Q: The target is a putative quinol monooxygenase from an unclassified Microbacterium.

Target sequence: MVPIAKVVRLRVEVDNAHALDRVLHRAREAFHAEAGTLHWDVYDSDGPGERTVVELFADPDAVRQHDDSPAVATLLADLEALGVDVVAVDQFSQTSAQAKEPLINKEH

Starting minibinder: DDYPYFMEVLRRDGDIYTVRARYRDPEGRERVETVEVTREEYRALIRNSLRFPELMEALLARR

Backbone model:
């Protein structure tokens, strides 16, 4: 099984950027409870109404569980209510040369 | 095994999104395609990332 990474770019009207941050904070809390979601965090991007989400999943099954979750459905509804667009998605698999041993999940 | 892909929204005209995507089709060929999709189809592309090539092929074929 191979880890999957995603980089997601979001765009919103600047007046709604703080509301977007609150939505993303709630989503982050839900996604961090998912055992297979190793990283899900929000970063500032090139513009005041832009955010980048970097996501890392342990394997394809973790991606499927995440995609199917009620929390993703809630996030998408909240983004629509704020007029937020998911303007780009870039999805990657870890190269086979680096996938020989998973990271130890003992960090706090 | 064909999980890598890229998609971008080139424009949105009301509820119609013009999406360009790069992905590998079921025969292993690299594709770069542009498709006009409804909001519902746009959400389906976001939510079904492991089946992205299958969804793109279905969207292209519906015409």
């Amino acid at each position: 099984m191979v880890p999957i990474a995603k980089v997601v770019r979001l765009r919103v009207e600047v007046d709604n950027a703080h509301a977007l941050d609150r939505v993303l904070h709630r989503a982050r809390e839900a996604f961090h409870a998912e055992a297979g979601t190793l990283h899900w965090d929000v970063y500032d991007s090139d513009g005041p109404g832009e955010r980048t989400v970097v996501e890392l999943f342990a394997d394809p099954d973790a991606v499927r569980q995440h995609d199917d979750s009620p929390a993703v459905a809630t996030l998408l509804a909240d983004l629509e209510a704020l007029g937020v667009d998911v303007v780009a998605v870039d999805q990657f698999s870890q190269t086979s040369a680096q996938a020989k041993e998973p990271l130890i999940n003992k960090e706090h | 095994d064909d999980y890598p892909y890229f998609m971008e929204v080139l424009r949105r005209d009301g509820d119609i999104y013009t999406v360009r995507a790069r992905y590998r089709d079921p025969e292993g060929r690299e594709r770069v395609e542009t498709v006009e999709v409804t909001r519902e189809e746009y959400r389906a592309l976001i939510r079904n990332s492991l089946r992205f090539p299958e969804l793109m092929e279905a969207l292209l074929a519906r015409r």

A: Every structure and outcome here is a computed prediction, not a laboratory measurement.

Q: The first round makes F6M and S49E in the binder. Would this variant be expected to outbind the starting design?

A: Probably not; it falls far short, with no reliable bound arrangement. Originally, Phe6 on the binder's first strand rests against target Ala88 and Asp90, while its loop residue Ser49 hydrogen-bonds to target Asp67 and Gln91. Glutamate could be repelled by Asp67, but the replacements cannot be judged separately. The start remains the working design.

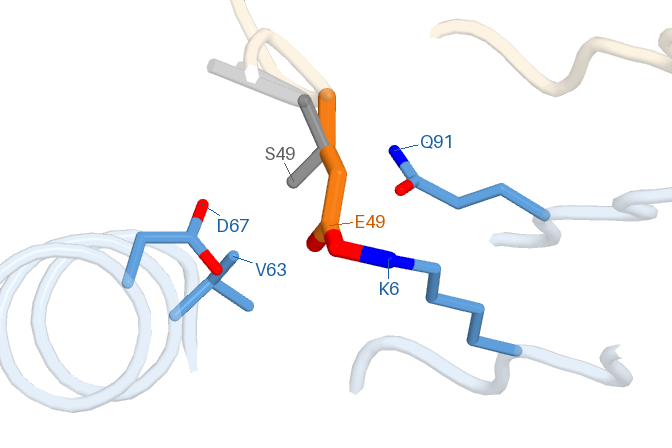
S49E with target Lys6, Val63, Asp67 and Gln91, showing the old side chain in gray, the new in orange and target residues in blue. Only one of the repeated predictions is pictured each time, with dashes for its possible hydrogen bonds; some don't hold up in repeat predictions, and the text doesn't count them.

Q: Do Y5L and Y17W improve the modelled fit?

A: No, predicted binding worsens sharply. Leu5 keeps the first strand's backbone hydrogen bond to target Gln91 but loses tyrosine's packing against Val89 and Gln91. On the binder's second strand, Trp17 reaches target Asp85, where Tyr17 had no lasting contact. Binder Ser49 also loses its backbone bond to target Asp67. The missing ring at position 5 is a plausible cause, though tryptophan may contribute.

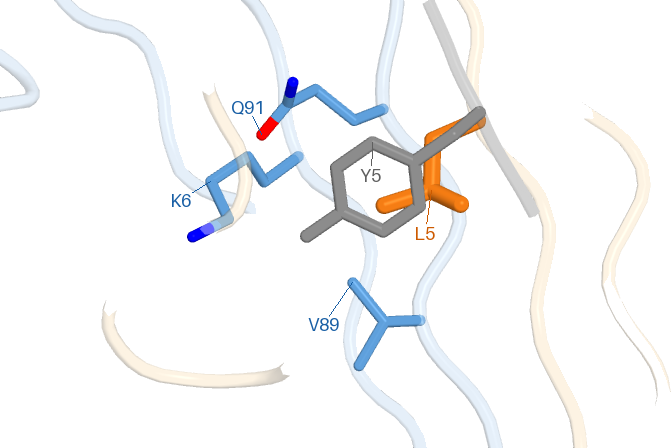
Y5L with target Lys6, Val89 and Gln91.

Q: Would R12K likely compromise the binder's hold?

A: Unlikely; the predicted hold stays about the same. Arg12, on the binder's first strand, forms a salt bridge with target Asp85, and lysine preserves it. Either positive side chain seems to serve, and the working design keeps arginine.

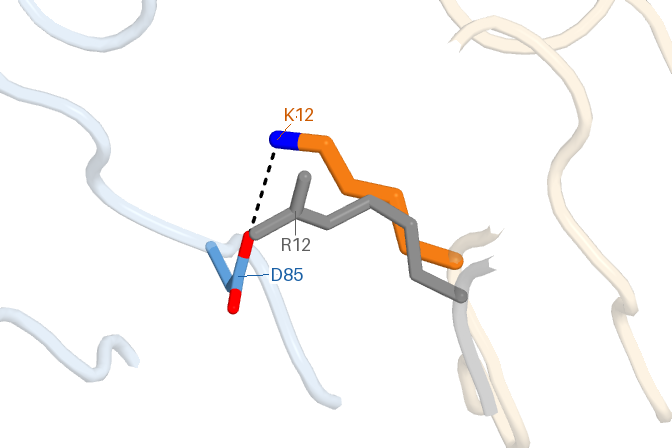
R12K with target Asp85.

Q: Does predicted binding get worse or better with R12L?

A: Worse, most likely. Leucine cannot form the salt bridge to target Asp85 and finds no steady contact in its place. Taken with the lysine result, this suggests that the charge is what counts at binder position 12.

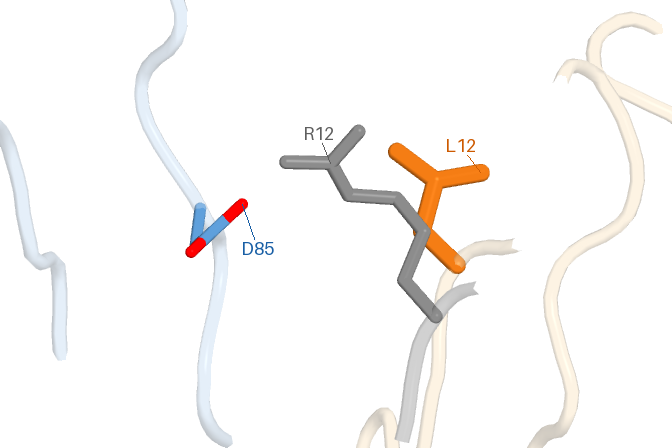
R12L with target Asp85.

Q: How does predicted affinity respond to E8A?

A: It holds about steady. Glu8, on the binder's first strand, only grazes target Val87 and Ala88, and alanine does likewise. The glutamate side chain apparently adds little, but removing it brings no gain, so it stays.

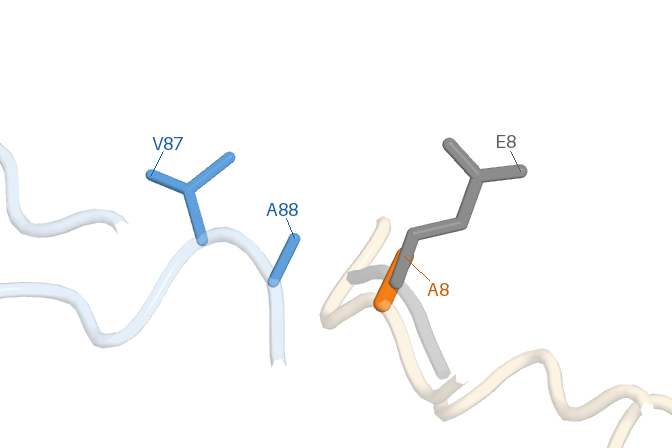
E8A with target Val87 and Ala88.

Q: If a Y3L variant were built, would it beat the working design?

A: Probably not; they are predicted to be about even. In the binder's opening loop, Tyr3 lies against target Ile4 and Pro60. Leucine gives up that packing but retains the backbone hydrogen bond to target Gln91, while binder Ser49 trades a bond with Gln91 for one with target Lys6. The ring seems dispensable in this setting, though the working design keeps it.

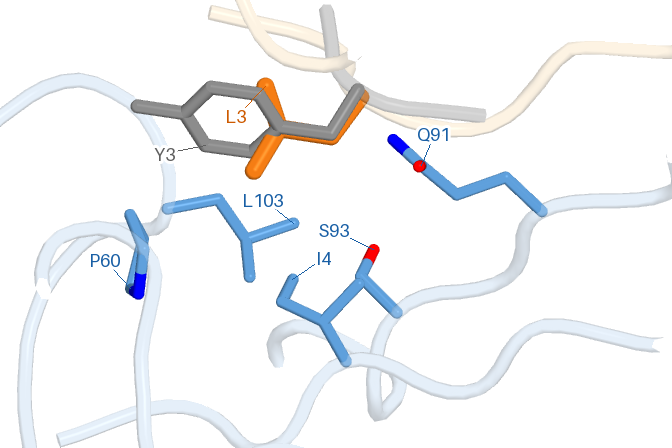
Y3L with target Ile4, Pro60, Gln91, Ser93 and Leu103.

Q: Do Y23F and P26R make for a better fit?

A: No, predicted binding is essentially unchanged. Binder position 23 is on the second strand and position 26 is in a loop. Neither makes a lasting target contact before or after, which probably explains the indifference. Neither replacement is kept.

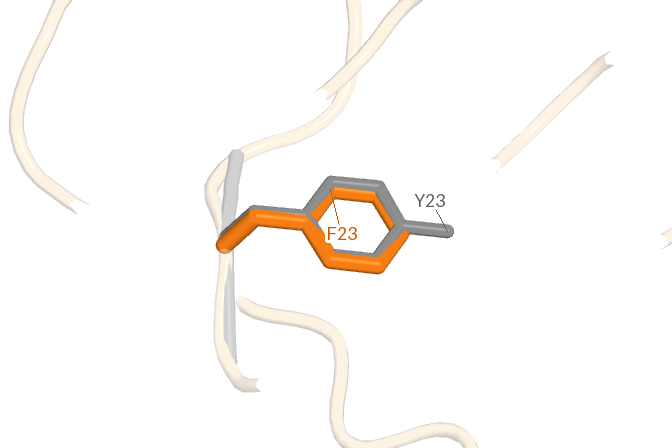
Y23F, with no target residue near enough to draw.

Q: Would P4N with F6L be likely to weaken the hold?

A: Unlikely; the predicted hold tightens, and both replacements enter the working design. Binder Pro4 only brushed target Gln91 and Ser93, whereas Asn4 hydrogen-bonds to the backbone of Ser93. Binder Tyr3 gains a backbone bond to Ser93 too. Leu6 still rests on target Asp90 but drops phenylalanine's contact with Ala88. Removing the rigid proline may let the loop settle along the target's strand, although the gain belongs to the pair.

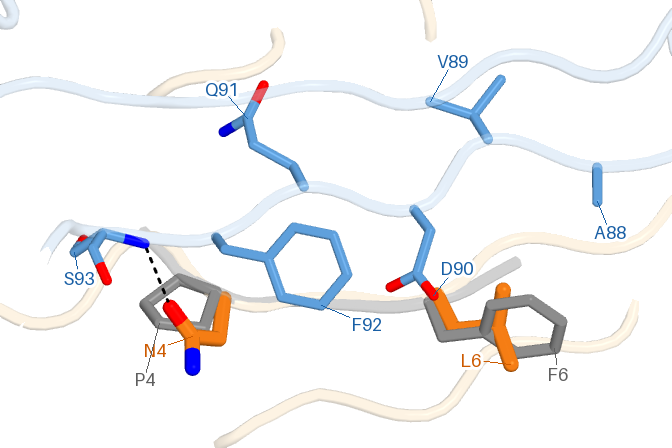
F6L and P4N with target Ala88, Val89, Asp90, Gln91, Phe92 and Ser93.

Q: Is binding expected to get better or worse with Y3L and E8P together?

A: Much worse, most likely. Leu3 still lies against target Ile4 and Pro60 but loses the backbone bond to Ser93. Pro8, like glutamate, only skims target Val87 and Ala88. Nearby, binder Met7 loses its packing on target Val89, while binder Asn4, Leu6 and Met7 gain other contacts. These shifts hardly explain so large a drop. Y3L was neutral on the earlier design, so suspicion falls on proline, which lacks a backbone NH and can distort a strand.

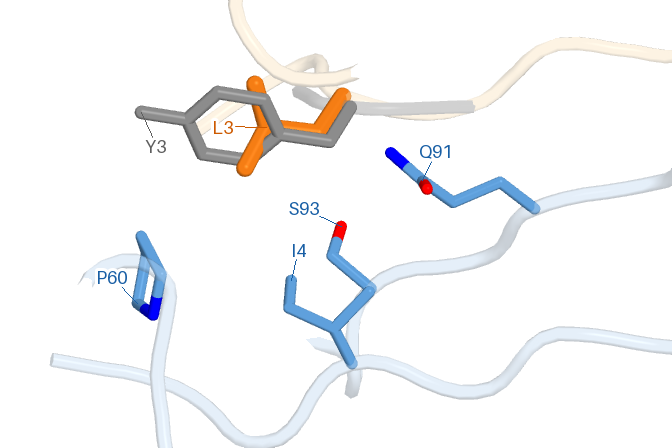
Y3L with target Ile4, Pro60, Gln91 and Ser93.

Q: What happens to predicted affinity with L50K?

A: It falls steeply. Leu50, in the loop after the binder's first helix, nestles against target Pro60, Val63 and Arg64. Lysine keeps only Arg64 and brings a positive charge close to it. Binder Ile46 and Arg47 also lose contact with target Leu76 and Val72, respectively, and binder Tyr3 loses its bond to Ser93. Repulsion and lost nonpolar packing probably unsettle the wider interface.

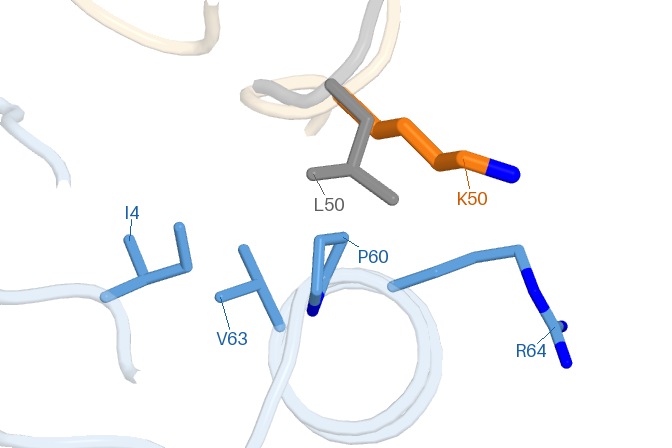
L50K with target Ile4, Pro60, Val63 and Arg64.

Q: Would a variant carrying Y3V and L6E outbind the working design?

A: Probably not; it is predicted to fall short. The smaller Val3 keeps target Ile4 and the backbone bond to Gln91, but loses Pro60 and the bond to Ser93. Glu6 touches target Asp90 as leucine did, now setting acid beside acid. Either reduced packing or repulsion could be responsible.

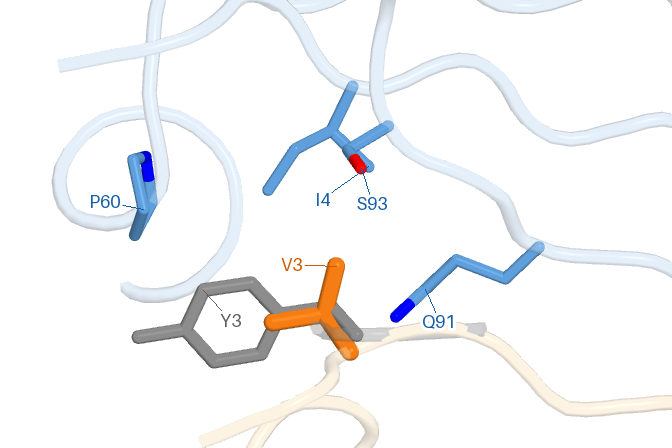
Y3V with target Ile4, Pro60, Gln91 and Ser93.

Q: Does D1E improve the modelled interface?

A: No, predicted binding stays much the same. At the binder's N-terminus, aspartate and glutamate alike only graze target Ser93, so the extra length seems to offer nothing. Asp1 stays.

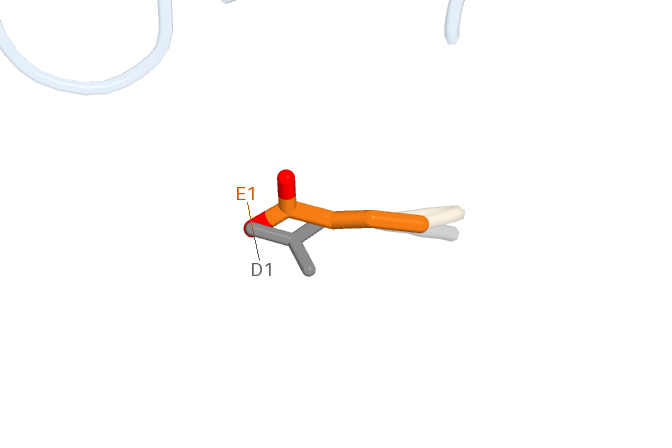
D1E, with no target residue close enough to show.

Q: Would R39Q with L50F be expected to compromise the hold?

A: Yes, likely severely. On the binder's first helix, Arg39 lies against target Glu80 and forms a salt bridge, which glutamine reduces to a hydrogen bond. Phe50 retains target Arg64 but loses leucine's contacts with Pro60 and Val63, and binder Tyr3 loses its bond to Ser93. The ring may fit poorly despite being nonpolar, but the missing charge could matter as well.

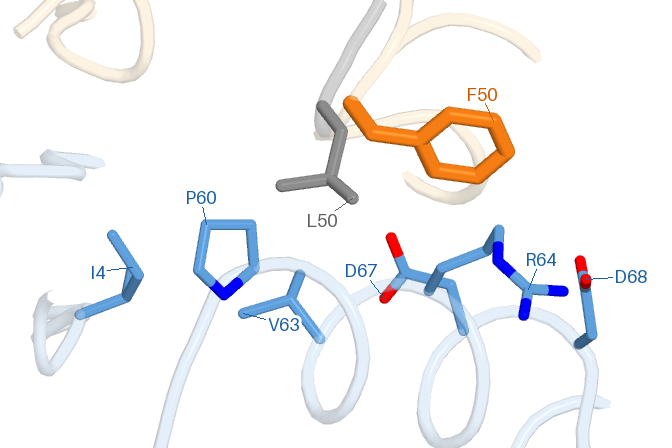
L50F with target Ile4, Pro60, Val63, Arg64, Asp67 and Asp68.

Q: Is predicted binding worse or better with N4I?

A: Most likely neither. The new isoleucine exchanges asparagine's bond to the target's Ser93 backbone for packing against Phe92. Binder Asp2 takes over from Tyr3 in making a backbone bond to Ser93. This loop apparently accepts polar or nonpolar contact, so asparagine looks inessential, though it remains in the working design.

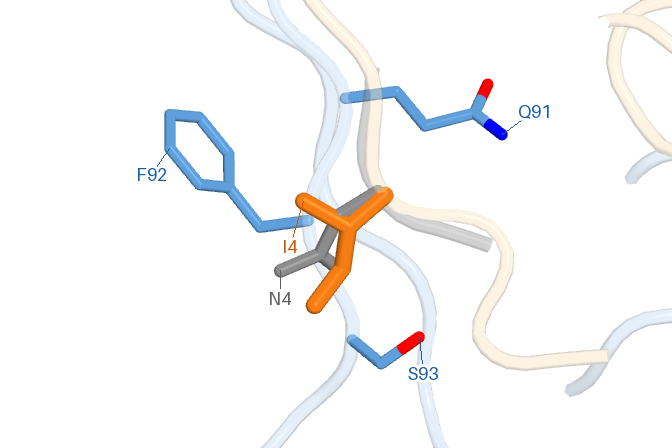
N4I with target Gln91, Phe92 and Ser93.

Q: What is the change in predicted affinity from D1R?

A: Next to none. Binder Asp1 has only a glancing contact with target Ser93, and arginine makes no steady contact at all. Even reversing the charge seems unimportant at this fringe, and the replacement is not kept.

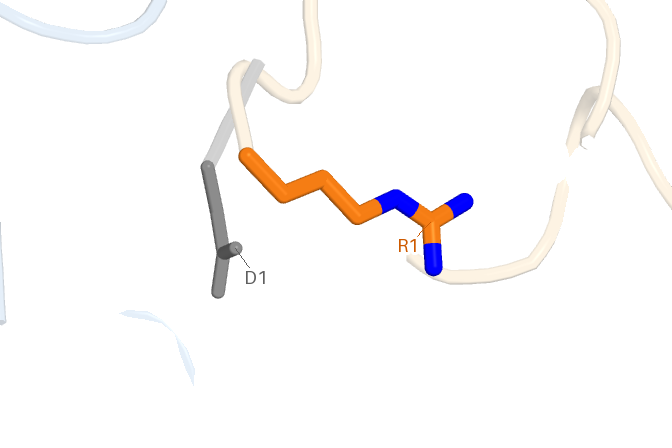
D1R, with no target residue within drawing range.

Q: If built, would a variant with Y5P and M7L beat the working design?

A: Probably not; it is predicted to fall far short, with no dependable docked structure. In the working design, binder Tyr5 and Met7 pair backbone to backbone with target Gln91 and Val89, respectively, and both side chains lie against Val89. Proline removes the ring and the backbone NH at position 5, plausibly breaking the strand pairing. Leucine's share is unknown.

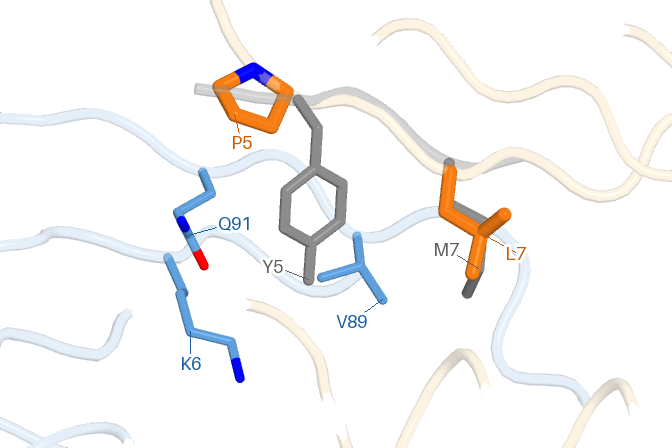
Y5P and M7L with target Lys6, Val89 and Gln91.

Q: Does I46L improve complementarity with the target?

A: Yes, predicted binding improves, and Leu46 joins the working design. On the binder's first helix, Ile46 was resting against target Leu76, whereas leucine rests against Val86. Binder Met7 also stops packing on target Val89. The contacts alone do not explain the gain. Leucine branches farther from the backbone and generally suits helices better, so it may sit more comfortably on this nonpolar patch.

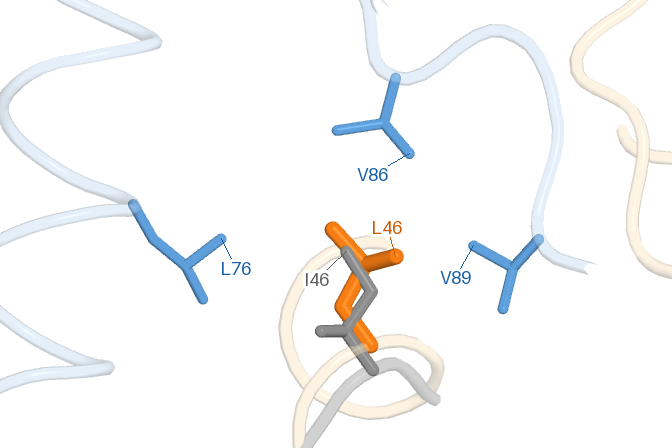
I46L with target Leu76, Val86 and Val89.

Q: Would Y5H and R47H likely loosen the hold?

A: Yes, the predicted hold weakens greatly. His5 preserves the backbone bond and packing with target Gln91 but loses Val89. On the binder's first helix, Arg47 hydrogen-bonds to the backbones of target Asp67 and Ser69 while lying across Val72, Ala73 and Leu76. Histidine keeps all of that except the Ser69 bond. Shorter reach may hurt at either position, and the effects cannot be separated.

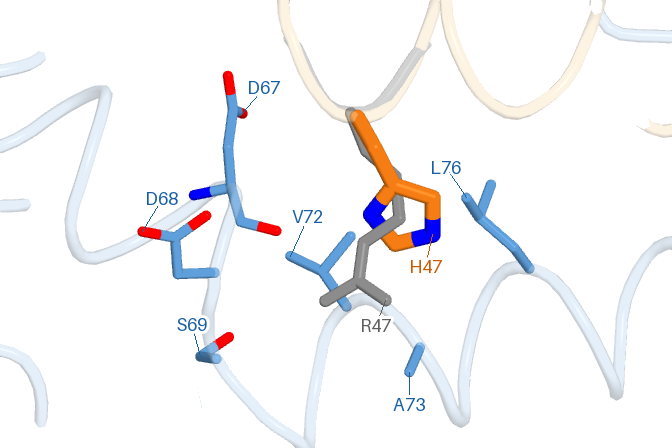
R47H with target Asp67, Asp68, Ser69, Val72, Ala73 and Leu76.

Q: Does binding get worse or better, by prediction, with R12D and R47D?

A: Far worse, most likely. Asp12 turns the salt bridge with target Asp85 into a meeting of like charges. Asp47 loses arginine's bonds to the target backbone and only brushes Asp67, Val72 and Leu76. Binder Arg43 gains contact with target Leu76, evidently too little to compensate. Both charge reversals plausibly contribute.

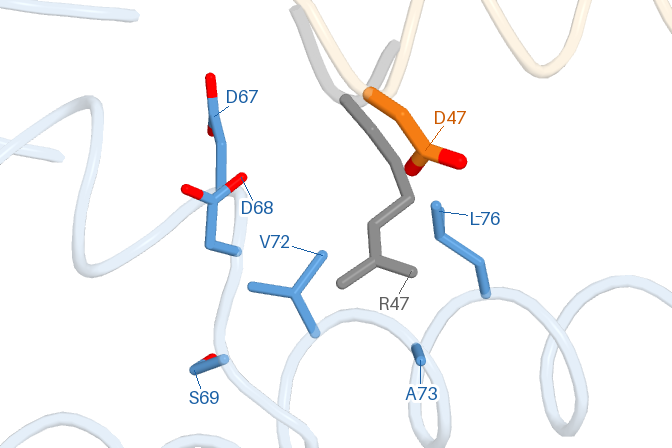
R47D with target Asp67, Asp68, Ser69, Val72, Ala73 and Leu76.

Q: Which design comes out best overall?

A: The one carrying P4N, F6L and I46L, which is predicted to bind better than the start and has a confidently modelled interface.

Final sequence: DDYNYLMEVLRRDGDIYTVRARYRDPEGRERVETVEVTREEYRALLRNSLRFPELMEALLARR

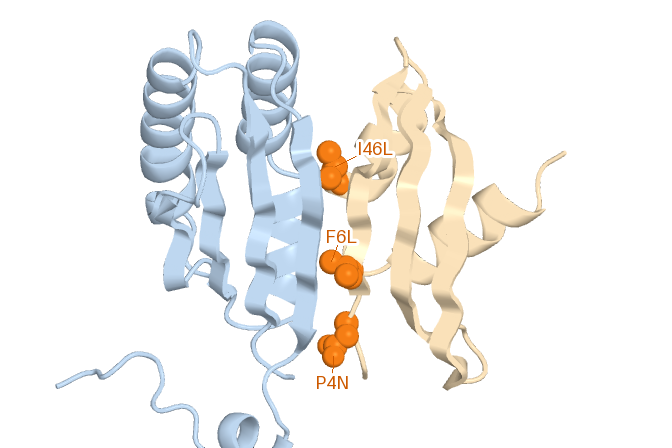
The whole final complex, with the target in pale blue, the binder in pale orange and side chains that differ from the start as orange spheres.

Q: What does this target want from a binder?

A: The predictions favor an intact strand in which binder Tyr5, Met7 and Val9 pair with the backbones of target Gln91, Val89 and Val87. Tyrosine looks preferable at position 5, although its replacements were never tried alone. Position 12 wants arginine or lysine facing target Asp85. Asn4 with Leu6 is favored over the starting pair, and isoleucine does as well at position 4.

Along the binder's helix, the predictions favor Leu46 against target Val86. They also support keeping Arg39 and Arg43 opposite target Glu80, and Arg47 reaching the backbones of target Asp67 and Ser69, though none of these arginines was tested alone. In the following loop, the favored design has a small polar Ser49 beside target Asp67 and a nonpolar Leu50 against target Pro60, Val63 and Arg64.

The poorer predictions argue against proline within the pairing strand, acidic side chains beside target Asp67, Asp85 or Asp90, and lysine or possibly an aromatic ring at binder position 50. The replacements tried at binder positions 1, 23 and 26 make little predicted difference.